# Substitutions in a nanobody modelled against an ArsR-type domain

The target is an HTH arsR-type domain-containing protein from Armatimonadota.

Target sequence: MNDIVLLGKALSDPTRVRILHALLHSDLCVCEMVDALELGQSTLSAHLQTIRQAGIVETSRRHKMVSYSLAEEARQLIAPIFRLSEPALSADHRLTRDCSRIQERLGLRSHGQCIYGPGQLDRGEDTKK

Starting nanobody, numbered sequentially rather than by an antibody scheme: QVQLQESGGGLVQPGGSLRLSCAASGSTLIITIMGWYRQTPGNQRELVATIAINGDTFYADSLKGRFTISRENAENTVYLQMNSLKPEDTAIYYCKYLMRDPNYRFYNYWGQGTQVTVSS

Predicted complex (target, then binder):
Amino acid sequence: MNDIVLLGKALSDPTRVRILHALLHSDLCVCEMVDALELGQSTLSAHLQTIRQAGIVETSRRHKMVSYSLAEEARQLIAPIFRLSEPALSADHRLTRDCSRIQERLGLRSHGQCIYGPGQLDRGEDTKK
Amino acid sequence: QVQLQESGGGLVQPGGSLRLSCAASGSTLIITIMGWYRQTPGNQRELVATIAINGDTFYADSLKGRFTISRENAENTVYLQMNSLKPEDTAIYYCKYLMRDPNYRFYNYWGQGTQVTVSS
């Protein structure tokens, strides 16, 4: 019973849904998530704490960067929920923008590692959406 | 087996136009984002444009509206219309597909590239 309640809490906020969608996409460091999701670092940290308390993410520390990943068991619980929400998730402009920005950050990694901190990228202004 | 087939490259004079296409086949994966990148010798691949399955587009600022990305809903095909071509547009152009499976694992697939040459 408690595990399903904690999973429900992790999913009960639009920002946490976006974070979980991003982590389904790839393991991400905090700076990549701040940049891709366009969140303040303190806001992201608070949401990550709630997600971590649900026991659905793992962390690793590499030098000065903390990386987050979904536990395999958590992926198997979360992915069906997202699948049941299609096509609404595929049509969502915020999730689509998040996904595009994640792809940009992943392309900038060096030897599979995040090397750019938050706000170190110069992006073109997106005015056509 | 996912296969990406690019076409439409070639030699063109400055001010000319080309239309690149890239078709995906052999996949049961769900397409999320399609895009075009280009690469000149000695440099990293750079983003040109992307289009998401919902129709949202993004363009690199350096193109200044000269290129248009589009897709065919039923054919898993992405296009890049390139107008007002300049010698600095000379590069190998690669298509890229981001796909996912039902467990929300994501996969990147790259085409083999098509040469675009703009010379007087």
């Amino acid at each position: 019973m408690n595990d399903i309640v904690l999973l429900g809490k992790a999913l009960s906020d639009p920002t946490r849904v976006r974070i979980l969608h991003a982590l389904l996409h790839s393991d991400l460091c905090v700076c990549e998530m701040v940049d891709a999701l366009e969140l303040g670092q303190s806001t992201l940290s608070a949401h990550l704490q709630t997600i971590r308390q649900a026991g659905i993410v793992e962390t690793s520390r590499r030098h000065k960067m903390v990386s987050y990943s979904l536990a395999e068991e958590a992926r198997q619980l979360i992915a069906p929920i997202f699948r049941l929400s299609e096509p609404a998730l595929s049509a969502d402009h915020r999730l689509t923008r998040d996904c595009s920005r994640i792809q940009e950050r992943l392309g900038l990694r060096s030897h599979g590692q995040c090397i750019y901190g938050p706000g170190q990228l110069d992006r073109g202004e997106d005015t056509k959406k | 087996q996912v296969q990406l087939q690019e076409s439409g490259g070639g030699l063109v004079q400055p001010g000319g136009s080309l239309r690149l296409s890239c078709a995906a086949s052999g996949s049961t994966l769900i397409i999320t984002i399609m895009g075009w990148y280009r690469q000149t010798p000695g440099n990293q691949r750079e983003l040109v444009a992307t289009i998401a399955i919902n129709g949202d587009t993004f363009y690199a600022d350096s193109l200044k509206g000269r290129f248009t990305i589009s897709r065919e809903n039923a054919e898993n095909t992405v296009y890049l219309q390139m107008n007002s071509l300049k010698p600095e547009d000379t590069a190998i152009y690669y298509c890229k597909y981001l796909m996912r499976d039902p467990n929300y694992r994501f996969y990147n697939y790259w085409g083999q590239g098509t040469q675009v040459t703009v010379s007087s």

All structures and changes in binding described here come from computation, not experiment.

## 1. Y104A and R105G

Making Y104A and R105G together in CDR3 sends predicted affinity sharply down. In the parent sequence, Tyr104 lies against the target's Leu24, Ala79, Phe82 and Arg83, and hydrogen-bonds to Glu86 and, through the backbone, to Arg75. The binder's Arg105 forms a salt bridge with target Glu72, though it also sits near the like-charged Arg75. Alanine and glycine give up both the ring and the charge, and the variant cannot be placed reliably on the target. The two losses cannot be separated here.

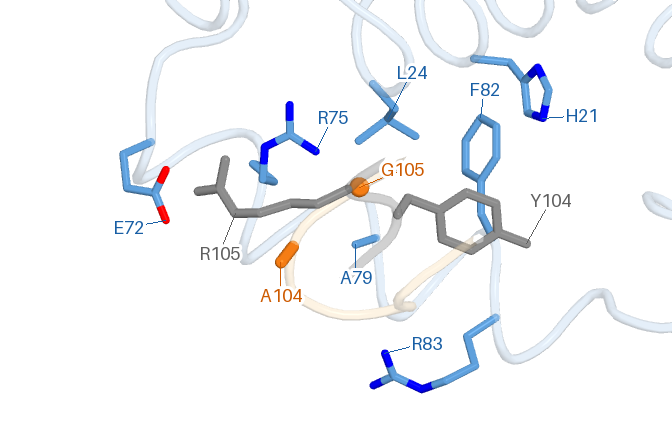
Y104A and R105G overlaid on the parent's pose near Leu24, Glu72, Arg75 and Phe82, with old side chains in gray, new ones in orange and target residues in blue. Throughout, dashed lines are the polar contacts of just the one model drawn; the discussion ignores those that don't recur across predictions.

## 2. Y104E

On its own, Y104E is predicted to destabilize the complex severely. No dependable binding geometry emerges. Glutamate would put a negative charge where the ring covered the target's Leu24 and Phe82, close to the acidic Glu86. The nearby target arginines apparently cannot compensate.

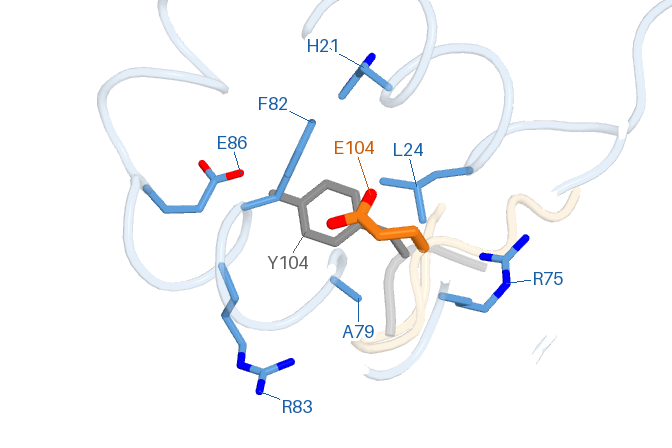
Y104E overlaid on the parent's pose, among target Leu24, Phe82, Arg83 and Glu86.

## 3. D56W

Predicted affinity falls steeply with D56W, in CDR2. The parent's Asp56 hydrogen-bonds to target His93 and rests against both that residue and Thr96. Tryptophan is much larger and lacks the carboxylate that can accept such a bond. Either difference could be why the model no longer settles on a pose.

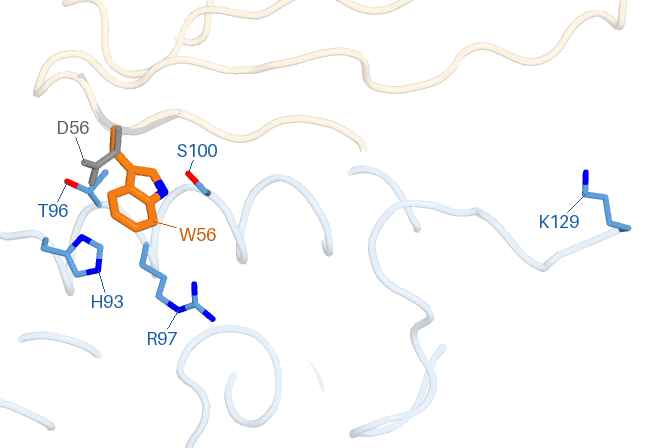
D56W beside target His93, Thr96 and Arg97.

## 4. F106L

The CDR3 substitution F106L brings a large drop in predicted affinity. The binder's Phe106 normally leans on target Leu24 and His25, whereas the leucine variant has no well-defined placement. Since leucine is also hydrophobic, this patch seems to need the breadth or flatness of a ring.

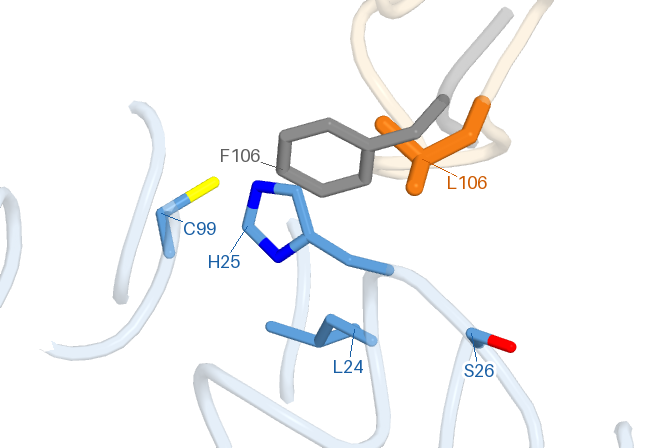
F106L next to target Leu24 and His25.

## 5. N54F and Y104S

Combining N54F with Y104S is predicted to be strongly destabilizing. The parent's Asn54, in CDR2, touches target Thr96 and hydrogen-bonds to it, which a phenylalanine side chain cannot do. Serine at binder position 104 keeps a hydroxyl but has neither tyrosine's reach to target Glu86 nor its broad surface. The pose becomes uncertain, and either substitution could be responsible.

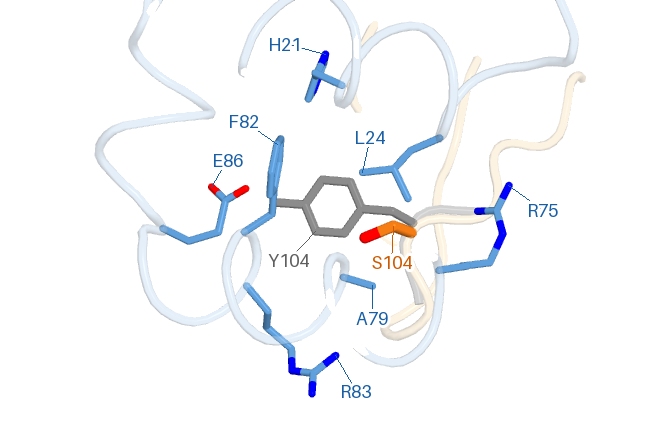
Y104S overlaid on the parent's pose, near target Leu24, Phe82, Arg83 and Glu86.

## 6. D56K

With D56K, predicted affinity drops a long way. The modelled complex is too uncertain to show new contacts. Lysine reverses the charge and replaces the short hydrogen-bond acceptor facing target His93 with a long donor. Taken with tryptophan, this suggests that the site prefers a compact acceptor.

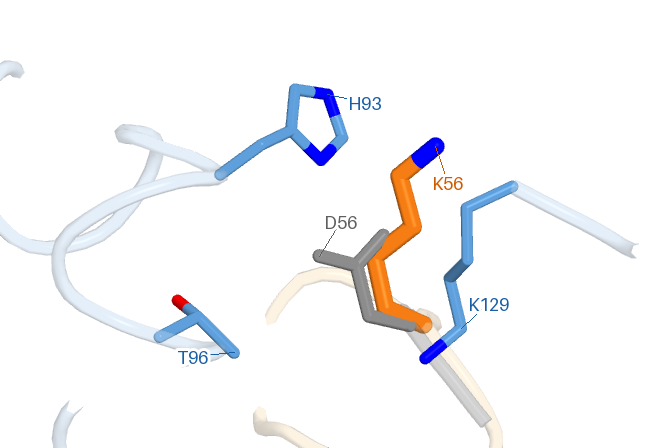
D56K overlaid on the parent's pose, by target His93, Thr96 and Lys129.

## 7. D56A and Y104I

The pair D56A and Y104I is predicted to destabilize the complex greatly. Alanine removes the group that bonds to target His93, while isoleucine offers a short, branched side chain where a flat ring met target Leu24 and Phe82. No credible pose results. With both sites altered, this says little about whether isoleucine alone would be tolerated.

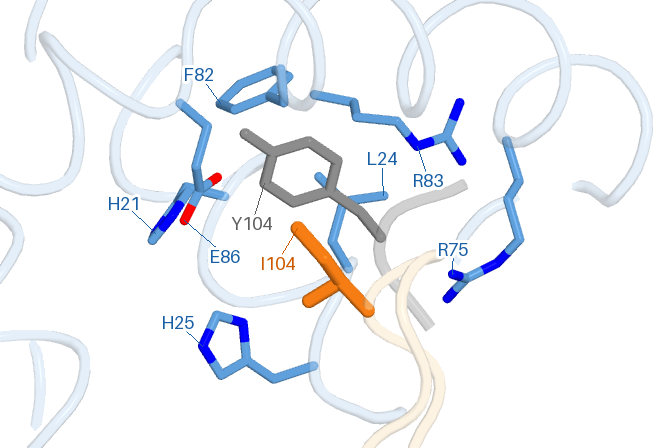
Y104I among target Leu24, Phe82, Arg83 and Glu86.

## 8. I33L

Predicted affinity rises substantially with I33L, in CDR1. Where the binder's Ile33 touched target Cys99 and Ser100, Leu33 reaches Gln103, a turn further along the same helix. The binder's Asn54 also gains a hydrogen bond to the backbone of target Ala91. Leucine has the same volume as isoleucine but branches further from the backbone, which may let the nanobody seat better against this helix. The variant becomes the parent sequence.

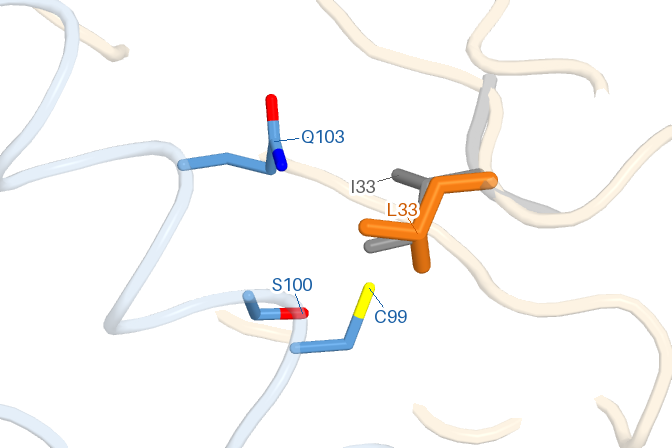
I33L with target Cys99, Ser100 and Gln103.

## 9. L98I

L98I leaves predicted affinity essentially unchanged. At this CDR3 position, isoleucine sits against target Gln103 just as leucine does, and the binder's Tyr104 adds some contact with target Glu86. Branching seems to matter less here than at binder position 33. The parent sequence keeps Leu98.

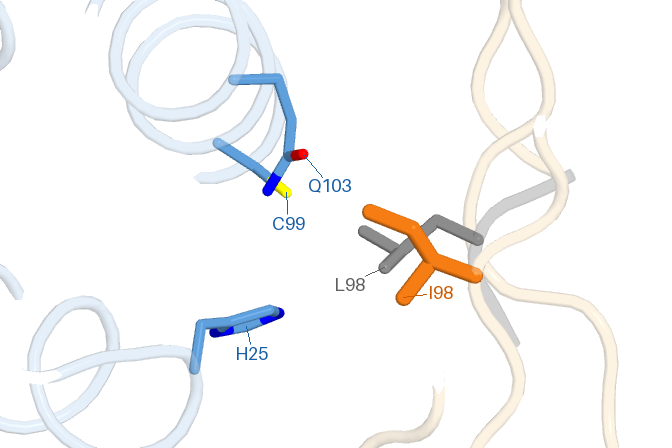
L98I near target His25, Cys99 and Gln103.

## 10. T32V and A52G

Together, T32V in CDR1 and A52G in CDR2 are predicted to stabilize the complex. Val32 only grazes target Cys99, as threonine did, and Gly52 gives up most of alanine's contact with target Thr96. Meanwhile the binder's Asn54 comes to rest against target Ala91 and Thr96, while losing a hydrogen bond to the backbone of Ser90. Removing a methyl group may let CDR2 settle differently, but the direct contacts do not explain the gain, and neither substitution is tested alone. Both join Leu33 in the parent sequence.

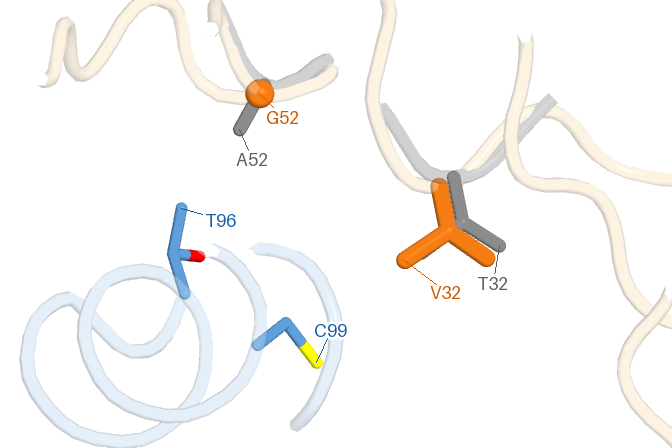
A52G and T32V with target Thr96 and Cys99.

## 11. Y104L

Y104L lowers predicted affinity drastically. In the current parent, Tyr104 still covers target Leu24, Phe82 and Arg83 and hydrogen-bonds to Arg75 and Glu86. Leucine is nonpolar but lacks both ring and hydroxyl, and the variant finds no convincing position. Hydrophobicity alone appears insufficient at this site.

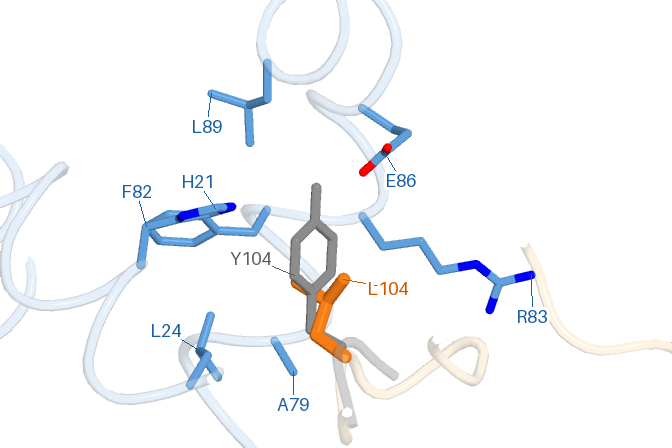
Y104L among target Leu24, Phe82, Arg83 and Glu86.

## 12. Y104N

A large destabilization is predicted for Y104N. The pose is again unresolved. Asparagine can form hydrogen bonds, but is probably too short to reach target Glu86 and too polar for Leu24 and Phe82. Like the glutamate and leucine variants, it points to a need for a large, flat side chain.

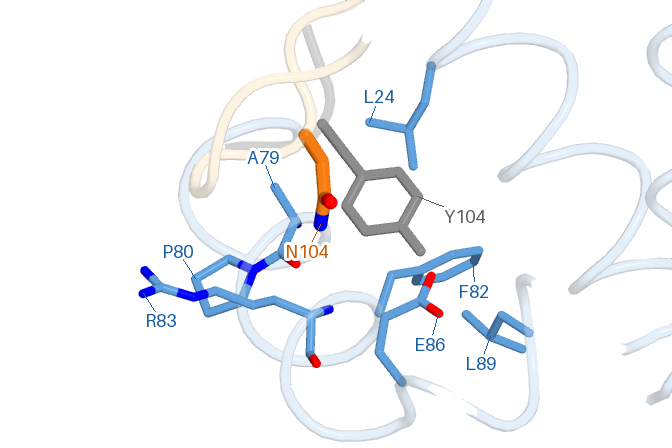
Y104N overlaid on the parent's pose, near target Leu24, Phe82, Arg83 and Glu86.

## 13. L33I and L98H

Predicted affinity falls when L33I is paired with L98H. In the current parent, Leu33 lies against target Cys99 and Ser100, and isoleucine keeps those partners. His98 retains leucine's contacts with target His25 and Gln103 and adds hydrogen bonds to both, while the binder's Asp56 gains contact with target Thr96. The contacts therefore look richer and do not account for the decline. Undoing the earlier I33L is a plausible cause, so histidine's own effect remains unknown.

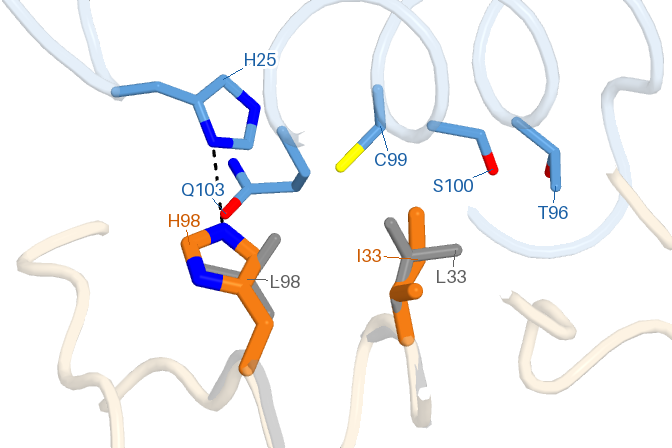
L33I and L98H with target His25, Cys99, Ser100 and Gln103.

## 14. L33V and I53L

L33V with I53L is predicted to destabilize the complex markedly. The shorter Val33 all but loses touch with target Cys99 and Ser100. At CDR2 position 53, leucine merely brushes target Ser90, as isoleucine did. The lost packing makes valine the likelier cause, consistent with a preference for leucine at binder position 33, although it is not isolated here.

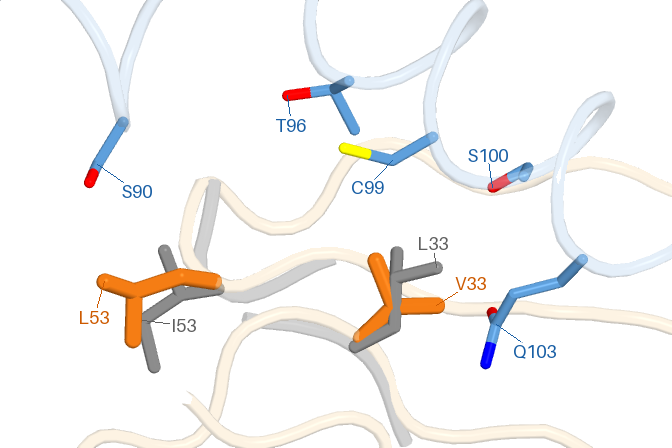
L33V and I53L with target Ser90, Cys99 and Ser100.

## 15. I53L and F106N

For I53L combined with F106N, predicted affinity goes down. Leu53 again stays at the fringe of target Ser90. Asn106 keeps contact with target His25 but not Leu24, and the binder's Arg100 no longer lies closely against target Glu86. Uncovering Leu24 probably contributes, in keeping with the preference for a ring suggested by F106L. This variant does hold a pose, but its background differs, so asparagine and leucine cannot be compared directly.

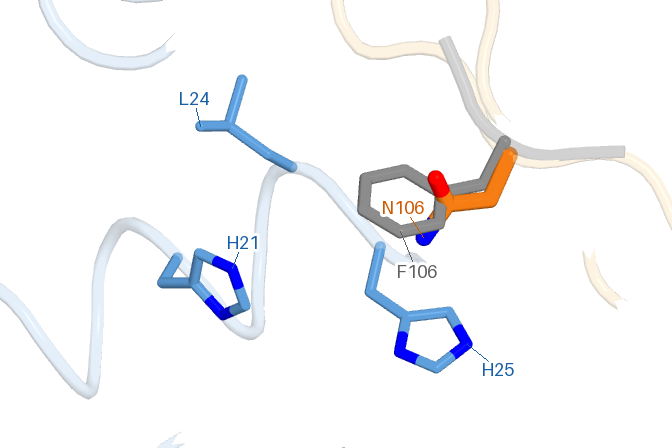
F106N beside target His21, Leu24 and His25.

## 16. N54H and Y104F

The substitutions N54H and Y104F are predicted to destabilize the complex. His54 trades asparagine's hydrogen bonds to target Thr96 and the Ala91 backbone for one to the Ser90 backbone, and lies against Ala91 and His93. Phe104 keeps tyrosine's packing and the backbone bond to target Arg75, and also reaches His21, Ala79 and Leu89, but it has no hydroxyl for Glu86. The binder's Arg100 loses its packing with Glu86 too, while Val32 and Asp61 pick up contacts with target Cys99 and Gly124.

Unlike the non-aromatic replacements for Tyr104, phenylalanine leaves a defined pose, suggesting that the ring is what anchors the loop. The decline could come from the lost hydrogen bonds at either site.

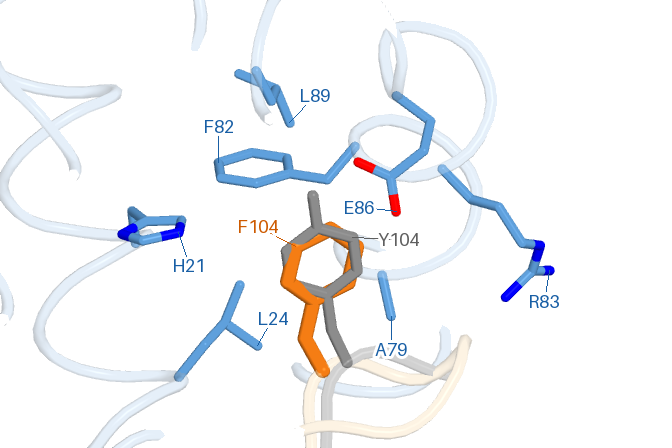
Y104F among target His21, Leu24, Phe82, Arg83, Glu86 and Leu89.

## 17. I31T and F58E

With I31T and F58E, predicted affinity declines. Binder position 31, in CDR1, makes no lasting target contact as either residue. The parent's Phe58, in CDR2, spreads across target Ser100, Arg101 and Glu104, whereas Glu58 keeps only Ser100 of these and turns to form a salt bridge with Arg97. The binder's Thr50, Ile53 and Asp56 gain contacts with target Ser100, Ser90 and Thr96, respectively. These gains seem not to repay the loss of the ring, though an indirect effect of I31T remains possible.

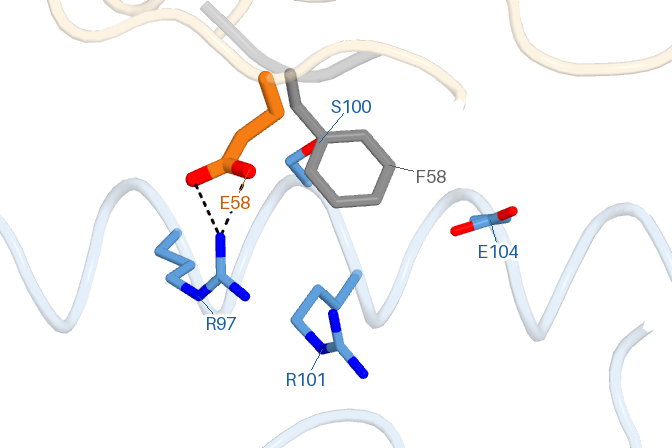
F58E with target Arg97, Ser100, Arg101 and Glu104.

## 18. F58D

F58D by itself is predicted to destabilize the complex. Aspartate replaces the ring's packing along the target helix with a hydrogen bond to Ser100. The binder's Asp56 gains contact with target Thr96, but framework Gln44 loses its bond to the backbone of target Arg109. As with glutamate, broad coverage appears to be worth more than a new polar contact, and an acid may also sit poorly near target Glu104.

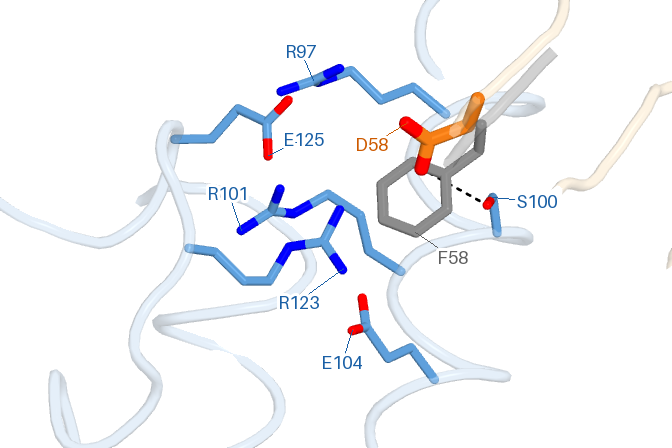
F58D with target Arg97, Ser100, Arg101 and Glu104.

## The final design and what the target favors

The best design is variant 10, which carries T32V, I33L and A52G. Its predicted affinity is far above that of the starting nanobody, and its interface is modelled with confidence.

Final sequence: QVQLQESGGGLVQPGGSLRLSCAASGSTLIIVLMGWYRQTPGNQRELVATIGINGDTFYADSLKGRFTISRENAENTVYLQMNSLKPEDTAIYYCKYLMRDPNYRFYNYWGQGTQVTVSS

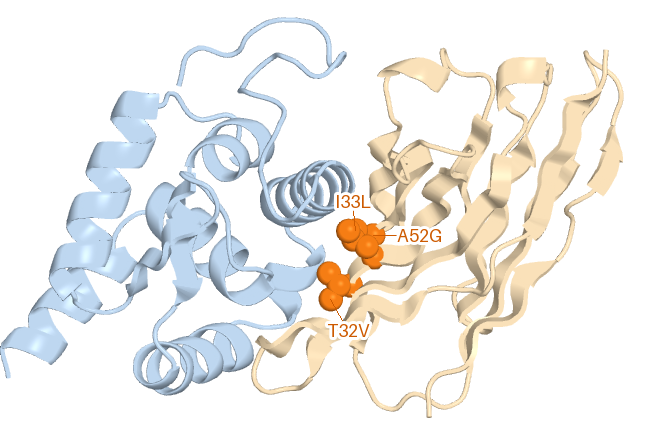
The whole final complex, with the target in pale blue, the binder in pale orange and the side chains that differ from the start as orange spheres.

The predictions favor aromatic side chains at three binder positions: Tyr104 against target Leu24, Phe82 and Arg83, with its hydroxyl toward Glu86; Phe106 over Leu24 and His25; and Phe58 along Ser100, Arg101 and Glu104. Beside target Cys99 and Ser100 they favor leucine at binder position 33, the largest single gain, while position 98 accepts either leucine or isoleucine. Val32 and Gly52 are favored as a pair.

Compact polar side chains appear to suit the target's Ala91, His93 and Thr96, which are met by the binder's Asn54 and Asp56. The final model also has salt bridges from binder Arg100 and Arg105 to target Glu86 and Glu72, and hydrogen bonds from binder Tyr37 and Lys96 to target Gln103, although none of these is tested in isolation.

The predictions argue against non-aromatic residues at binder positions 104 and 106, acids at 58, bulk or positive charge at 56, and β-branched side chains at 33. On this surface, variants that trade an aromatic ring for a new hydrogen bond or salt bridge are predicted to bind less well.